Student: A tryptophan stands out in this site on a bacterial terminase. What surrounds it?

Tutor: Mostly helices bearing greasy and charged side chains, plus a loop rich in nonpolar residues. All structures and binding effects here come from computation, not measurement.

Student: The target sequence is: MKPPKYLKRPGRQLFRRIQAEYGITDAGGIALLVRAAECQDRLAAAWKIIDEEGEVTRDRYGNSRLHPAMALEKDARAGFLQAMKQLNLDVEPLKSPGRQGKKF

The starting minibinder is: EEEEEEEEEEAVLAQIASTLYHELRDVVGDNPEEIEEAREMLAKATSFSDLQEIVDAIADAEDDDELRKVFDEFLDMYRKQ

In silico complex, binder last:
């Protein structure tokens, strides 16, 4: 399956590699993978801005302020981690019939 | 080809590791020793499964104190290799 066309390079690479490695084809899993890819694109953009402009800026009164991209980065990072957690890439659940609760 | 797939996989692993590094920076701050330790710890996580373990632990942390414990636990684990 191809990644959505609006993804940038970081998001497209993430989407392709995880989908290929884990074979994700269900709609819920694809939606989570798209969400993670979108967040990674936002992270890359925010990191570039912060690297170029610094974490602290001055407003028009001379007061120090955190760069607005810091909030964008933090929000995108949280979204990425939640999407990745829900994808649960380290183990597929095993269906185990040995714990059936009713035999009688 | 195979070489392009390996380069893309390495790039994606690095992207995930960078995201995790930035999360850990919130608790290590500007401490240069802990910054280097965080980078070394993440460098030893060489698979999606390794990174997913760290993702899960970080995502479960409810505050900076819990996130600090996550960092210390993973750091201790990787030092023993």
């Amino acid at each position: 399956m191809k990644p959505p066309k609006y993804l940038k390079r970081p998001g497209r690479q993430l989407f392709r590699r995880i989908q290929a490695e884990y074979g994700i084809t269900d709609a819920g899993g694809i939606a989570l993978l798209v969400r993670a890819a979108e967040c990674q694109d936002r992270l890359a953009a925010a990191w570039k801005i912060i690297d170029e402009e610094g974490e602290v800026t001055r407003d028009r009164y001379g007061n120090s302020r955190l760069h607005p991209a810091m909030a964008l980065e933090k929000d995108a990072r949280a979204g990425f981690l939640q999407a990745m957690k829900q994808l649960n890439l380290d183990v597929e659940p095993l269906k185990s019939p040995g714990r059936q609760g009713k035999k009688f | 080809e195979e070489e392009e797939e390996e380069e893309e996989e390495e790039a994606v692993l690095a992207q995930i590791a960078s995201t995790l590094y930035h999360e850990l920076r919130d608790v290590v701050g500007d401490n240069p020793e802990e910054i280097e330790e965080a980078r070394e710890m993440l460098a030893k996580a060489t698979s999606f499964s390794d990174l997913q373990e760290i993702v899960d632990a970080i995502a479960d942390a409810e505050d900076d104190d819990e996130l600090r414990k996550v960092f210390d636990e993973f750091l201790d684990m990787y030092r023993k290799q």

I'll name substitutions in the binder, with partners in the target. What about Val12Gln + Ile16Tyr? In the first helix, Val12 rests on Gln13, Leu14 and Arg17, and Ile16 on Leu14 and Phe80.

Tutor: That mutant is a much poorer predicted binder, with no reliable placement on the target. The patch around target Leu14 probably prefers compact, nonpolar partners.

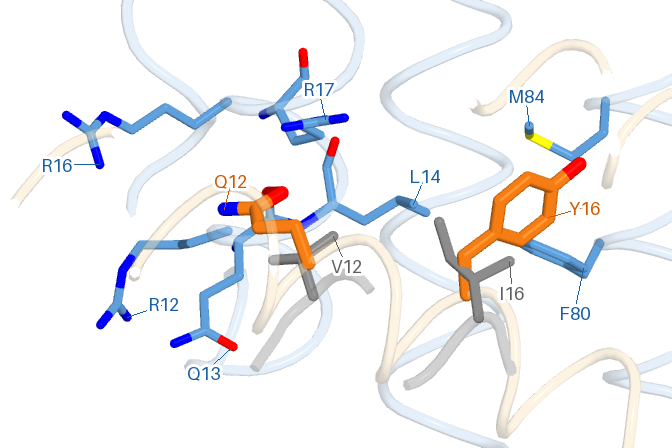
Val12Gln + Ile16Tyr near target Leu14, Arg17 and Phe80, with old side chains gray, new ones orange and target residues blue. Dashes in these pictures mark polar contacts in a single prediction; the description keeps to bonds found in a majority of the models.

Student: And Ser18Arg + Gln52Met + Asp60Asn? Ser18 touches Trp47. In the third helix, Gln52 hydrogen-bonds to the Met84 and Leu89 backbones, and Asp60 pairs with Lys85.

Tutor: This is a much better predicted binder and becomes the parent, our running best. The binder shifts position. Its Arg18 lies against Trp47 and forms a salt bridge with Asp51, Met52 grazes Tyr22, Met84, Leu89 and Val91, and Asn60 only brushes Lys85. Arginine's long stem and charged tip may suit an aromatic ring near an acid, but no substitution can be credited alone.

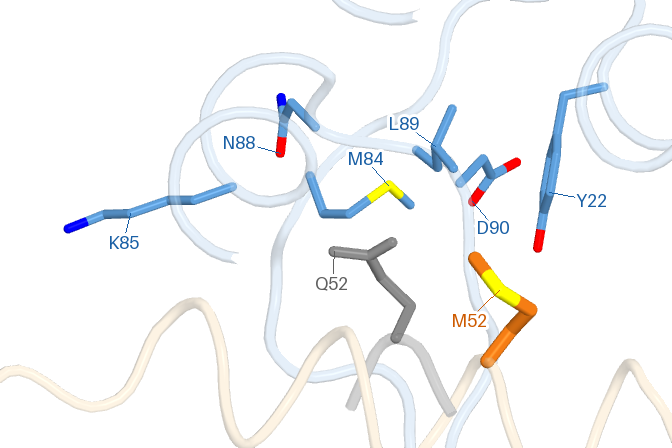
Gln52Met near target Tyr22, Met84 and Leu89.

Student: What about Glu23Trp + Asp26Gln? Both first-helix acids pair with Arg77, and Glu23 also touches Leu81.

Tutor: The result is a much poorer predicted binder. Trp23 lies against Arg77 and Leu81, and Gln26 hydrogen-bonds to Arg77, but neither offers the negative charge that this arginine seems to want.

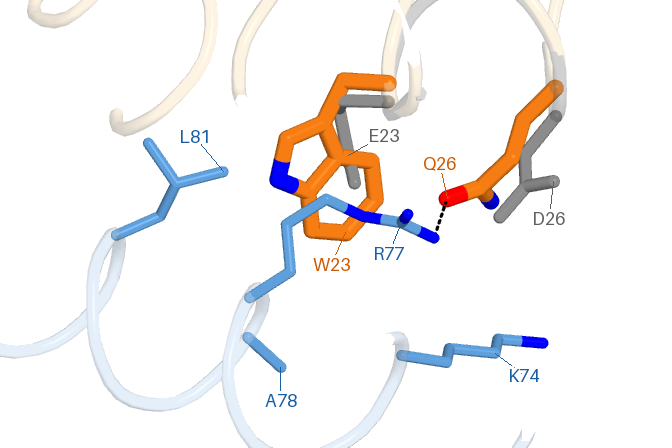
Glu23Trp + Asp26Gln beside target Arg77 and Leu81.

Student: Val12Tyr + Phe48Val? Val12 sits by Leu14, while Phe48, in the third helix, covers Arg17, Ile18, Glu21 and Tyr22.

Tutor: It makes a far poorer predicted binder. Val48 reaches only Glu21. Tyr12 meets Leu14, Arg17 and Ile18, while binder Ile16 loses Leu14. Adding bulk at one spot apparently cannot replace coverage at the other.

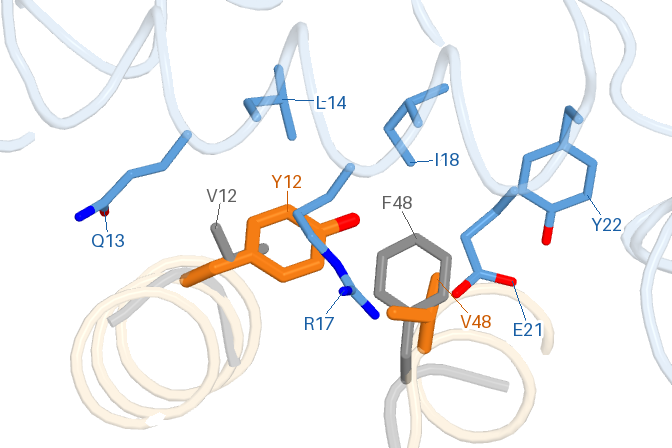
Val12Tyr + Phe48Val near target Leu14, Arg17, Ile18 and Glu21.

Student: How about Thr19Asp + Met77Thr? Thr19 hydrogen-bonds to Gln40 amid Trp47, Arg77 and Phe80. Met77, in the fourth helix, touches Leu94.

Tutor: We get a poorer predicted binder. Asp19 keeps the aromatic neighbours but loses the hydrogen bond, and Thr77 has no lasting contact. Placing a charge between rings may be costly.

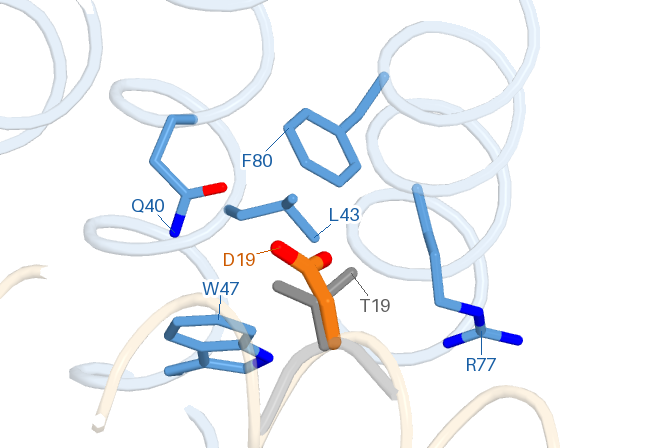
Thr19Asp among target Gln40, Trp47 and Phe80.

Student: And Glu8Asp + Arg18Met + Asp26Tyr? These residues form salt bridges with Arg16, Asp51 and Arg77, respectively.

Tutor: The mutant is about as good a predicted binder as the parent, which stays. Asp8 just grazes Gln13, Met18 still covers Trp47, and Tyr26 hydrogen-bonds to Arg77. Those bridges look dispensable, though gains could be masking losses.

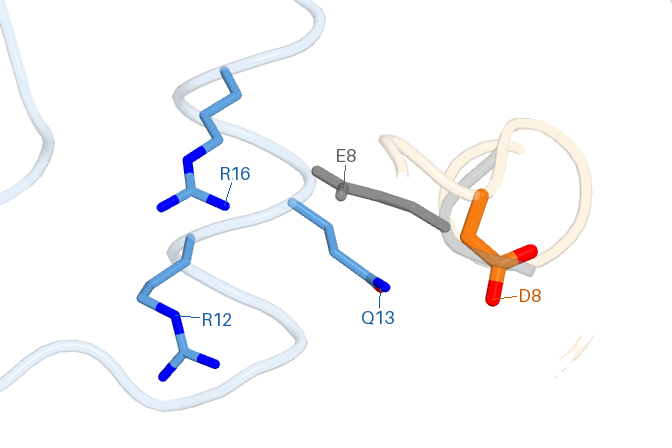
Glu8Asp near target Gln13 and Arg16.

Student: What of Glu23Asp + Glu62Asp? Glu23 meets Arg77 and Leu81, and Glu62, in a loop, pairs with Lys85.

Tutor: Shortening both gives a poorer predicted binder. Asp23 keeps its salt bridge but loses Leu81, and Asp62 loses Lys85. Reach seems to matter as well as charge.

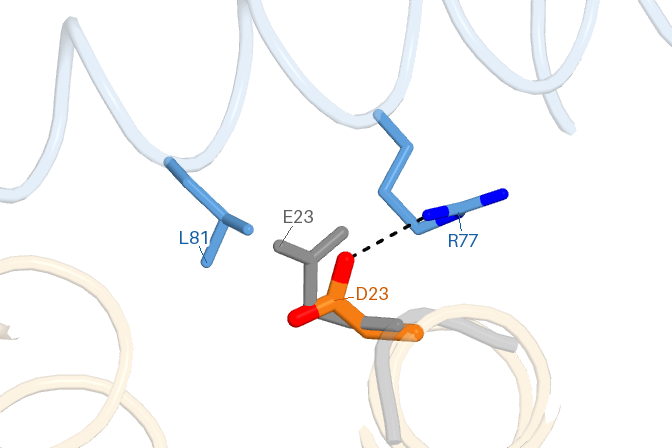
Glu23Asp beside target Arg77 and Leu81.

Student: Ile16Val + Ala59Lys? Ile16 leans on Leu14, and Ala59, in the third helix, on Leu81 and Lys85.

Tutor: That one is a poorer predicted binder. Val16 scarcely reaches Leu14, and Lys59 lies along Met84, Lys85 and Asn88. Thinner packing or neighbouring positive charges could be responsible.

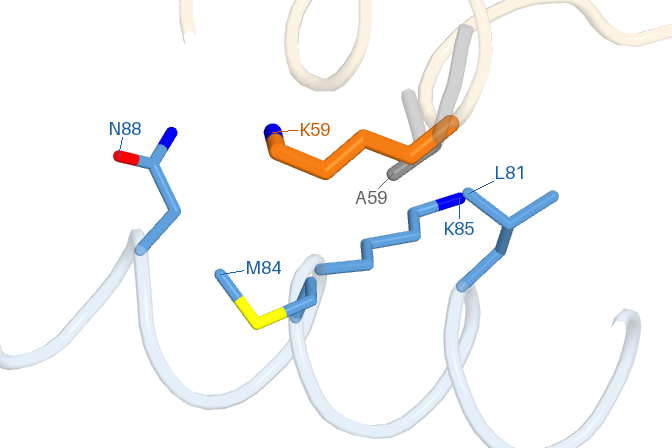
Ala59Lys near target Met84, Lys85 and Asn88.

Student: What happens with Val55Ile + Glu62Tyr? Val55, in the third helix, rests on Met84, and Glu62 pairs with Lys85.

Tutor: A much poorer predicted binder results. Neither new residue holds a contact, the binder moves, and its Thr19 loses the hydrogen bond to Gln40. Even one extra carbon may crowd position 55, though the lost salt bridge could also matter.

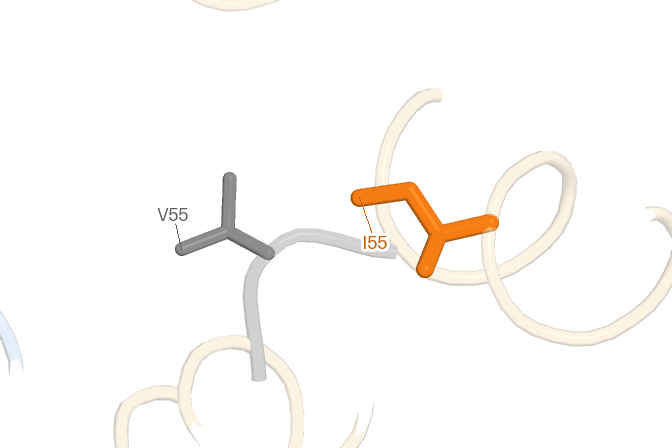
Val55Ile, with the old binder overlaid on the new pose and no target residue near enough to draw.

Student: And Phe48Met + Ile58Val? Phe48 spans Arg17, Ile18, Glu21 and Tyr22, while Ile58, on the same binder helix, touches Leu81.

Tutor: It is neither a better nor a poorer predicted binder, so the parent stays. Met48 keeps Ile18 and Glu21, Val58 keeps Leu81, and binder Met52 settles against Ile18 and Tyr22. A long, flexible hydrophobe can apparently stand in for the ring.

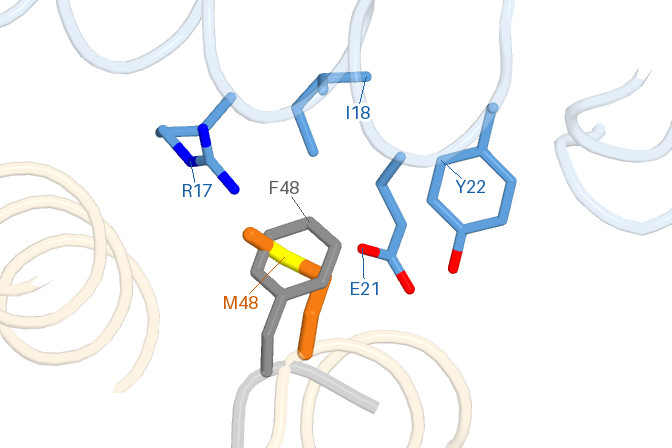
Phe48Met beside target Ile18 and Glu21.

Student: Thr19His + Phe48Glu? Thr19 bonds to Gln40 among the aromatics, and Phe48 covers the Ile18 patch.

Tutor: Here we have a far poorer predicted binder. His19 keeps the hydrogen bond and Glu48 pairs with Arg17, but Glu48 leaves Ile18, and binder Ile16 and Val55 lose their packing. The salt bridge probably cannot repay the lost nonpolar contact.

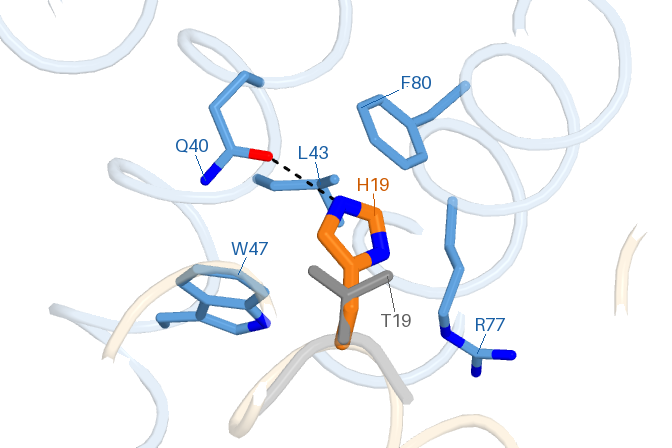
Thr19His among target Gln40, Leu43, Trp47 and Phe80.

Student: How about Glu1Met + Asp56Met? Glu1, at the chain's tip, has no regular partner. Asp56, in the third helix, touches Val91.

Tutor: This mutant is a better predicted binder and takes over as parent. Met1 stays free, while Met56 nestles among Met84, Asn88, Leu89 and Val91. Replacing a charge with a hydrophobe on this greasy patch is the likely cause, although the substitutions come together.

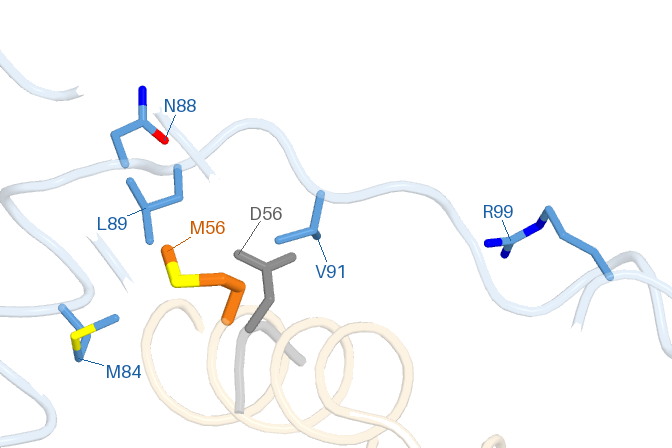
Asp56Met among target Met84, Asn88, Leu89 and Val91.

Student: And Glu8Tyr + Glu53Tyr? Glu8 pairs with Arg16. Glu53, in the third helix, lies on Pro93 and Leu94 and hydrogen-bonds to the Leu94 backbone.

Tutor: The pair yields a poorer predicted binder. Tyr8 touches only Gln13, and Tyr53 covers Val91, Pro93 and Leu94. Both polar links vanish, and extra packing apparently doesn't compensate.

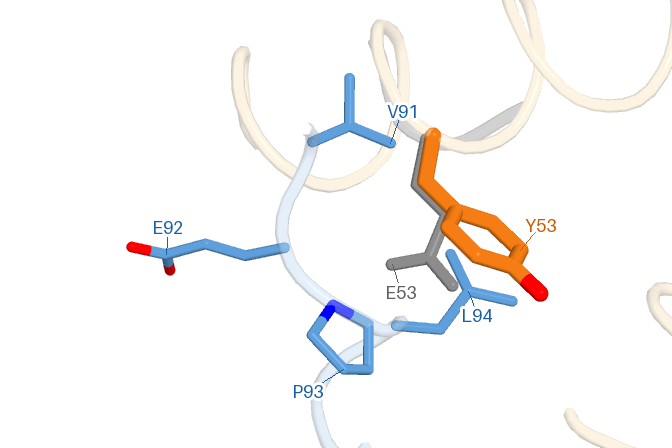
Glu53Tyr against target Val91, Pro93 and Leu94.

Student: What about Glu8Thr + Glu9Ala + Ala59Glu? The glutamates pair with Arg16 and Arg17, and Ala59 touches Leu81 and Lys85.

Tutor: It is a much poorer predicted binder. Thr8 touches Gln13 and Ala9 skims Arg17, with both salt bridges gone. Glu59 keeps alanine's neighbours and adds a backbone hydrogen bond with Lys85. Leaving both arginines unpaired may be the main cost.

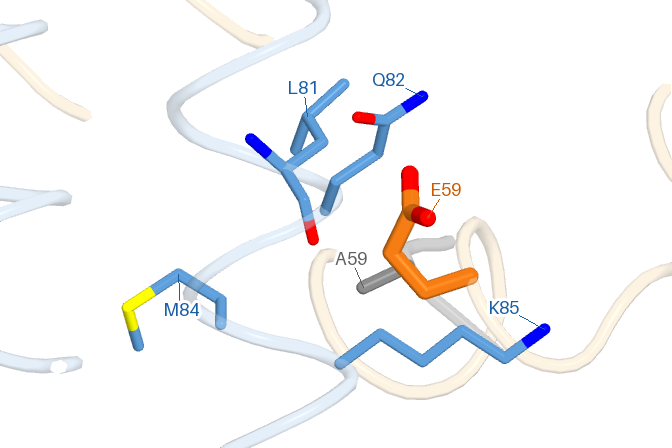
Ala59Glu beside target Leu81 and Lys85.

Student: Phe48Trp + Glu53Phe + Met77Arg? Phe48 now covers Arg17, Ile18 and Glu21, Glu53 bonds to the Leu94 backbone, and Met77 touches Leu94.

Tutor: The outcome is a poorer predicted binder. Trp48 keeps the same neighbours, Phe53 adds Val91, and the binder's new Arg77 touches Leu94 and bonds to the Lys95 backbone. These contacts hardly explain the drop, though position 53 again loses its hydrogen bond.

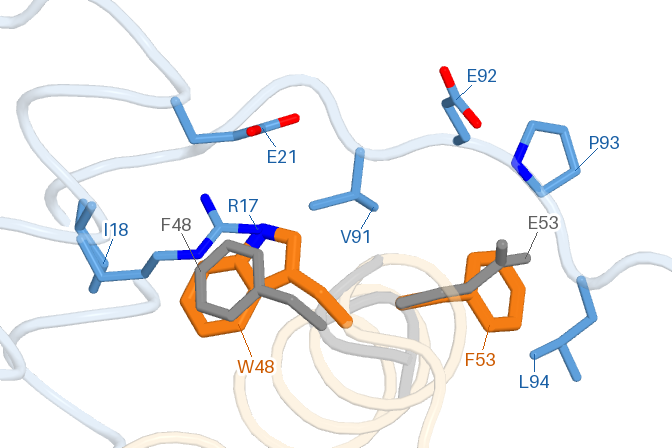
Phe48Trp + Glu53Phe near target Arg17, Ile18, Pro93 and Leu94.

Student: And Gln15Ala + Met56Pro + Phe74Arg? Gln15, in the first helix, bonds to the Pro10 backbone, Met56 fills the Met84 patch, and Phe74, in the fourth helix, touches Leu94.

Tutor: They make a poorer predicted binder. Ala15 only brushes Gln40 and Trp47, while Pro56 and Arg74 lose touch with the target. Proline may also distort its helix.

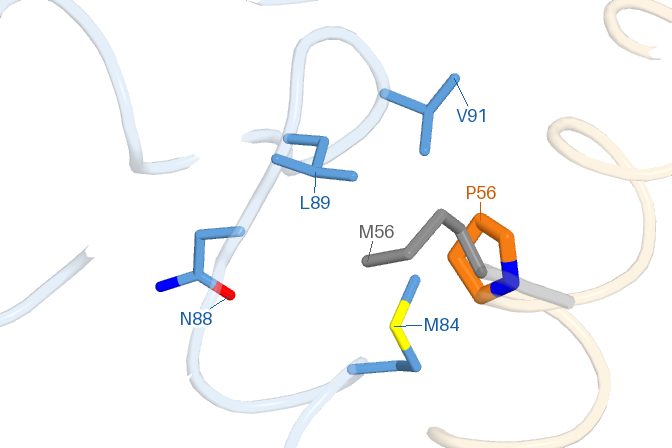
Met56Pro near target Met84, Leu89 and Val91.

Student: What of Ala59Glu + Met77Leu? Ala59 rests on Leu81 and Lys85, and Met77 on Leu94.

Tutor: This too is a poorer predicted binder. Glu59 hydrogen-bonds with Lys85 and touches Met84, but binder Val55 and Met56 lose Met84, and Leu77 loses Leu94. The longer side chain at 59 may displace useful packing.

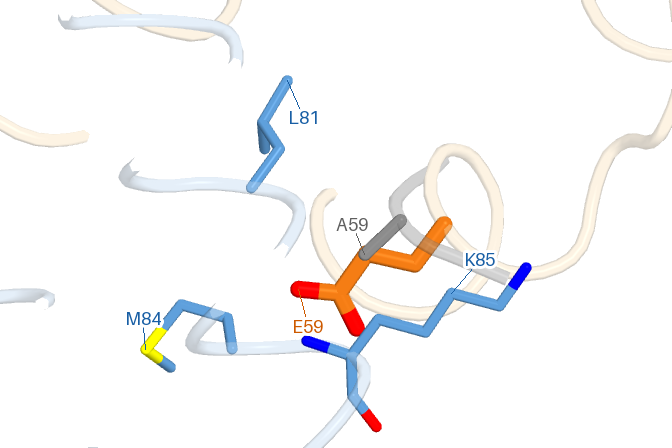
Ala59Glu near target Leu81, Met84 and Lys85.

Student: And Phe48Pro + Glu62Gly? Phe48 lies over Arg17, Ile18 and Glu21, while Glu62 has no stable partner in this parent.

Tutor: That gives a far poorer predicted binder. Pro48 merely grazes Arg17 and Glu21, and Gly62 stays out of contact. Losing the large hydrophobe is the likelier cause.

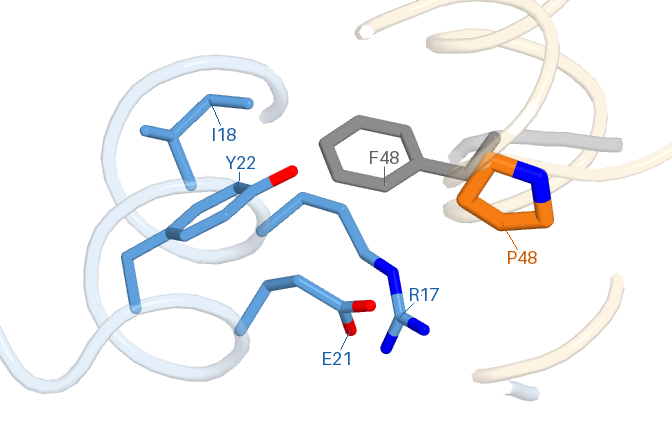
Phe48Pro near target Arg17, Ile18 and Glu21.

Student: Which design comes out best?

Tutor: The one carrying Glu1Met + Ser18Arg + Gln52Met + Asp56Met + Asp60Asn. It is a much better predicted binder than the start, with a confidently modelled interface.

Its sequence is: MEEEEEEEEEAVLAQIARTLYHELRDVVGDNPEEIEEAREMLAKATSFSDLMEIVMAIANAEDDDELRKVFDEFLDMYRKQ

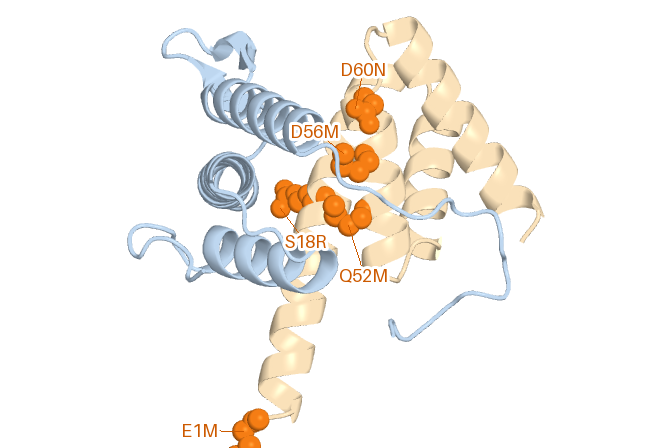
The final complex, target pale blue and binder pale orange, with side chains that differ from the start as orange spheres.

Student: So what does this target want?

Tutor: Grouped substitutions blur individual credit, but the predictions favor nonpolar packing edged with acids. On the binder's first helix, that means compact hydrophobes at 12 and 16 near target Leu14, a long side chain at 18 over Trp47, and threonine at 19 bonding to Gln40. Glutamate at 23 suits target Arg77, and acids at 8 and 9 face Arg16 and Arg17.

On the third helix, they favor phenylalanine or methionine at 48 over target Ile18, and methionine at 56 against Met84, Leu89 and Val91. Valine at 55 and alanine at 59 keep the fit close, while glutamate at 53 and the fourth helix's hydrophobes hold target Leu94. The predictions argue against a small or charged residue at 48, extra bulk at 12, 55 or 59, helical prolines, and stripping the target's arginines of their acidic partners.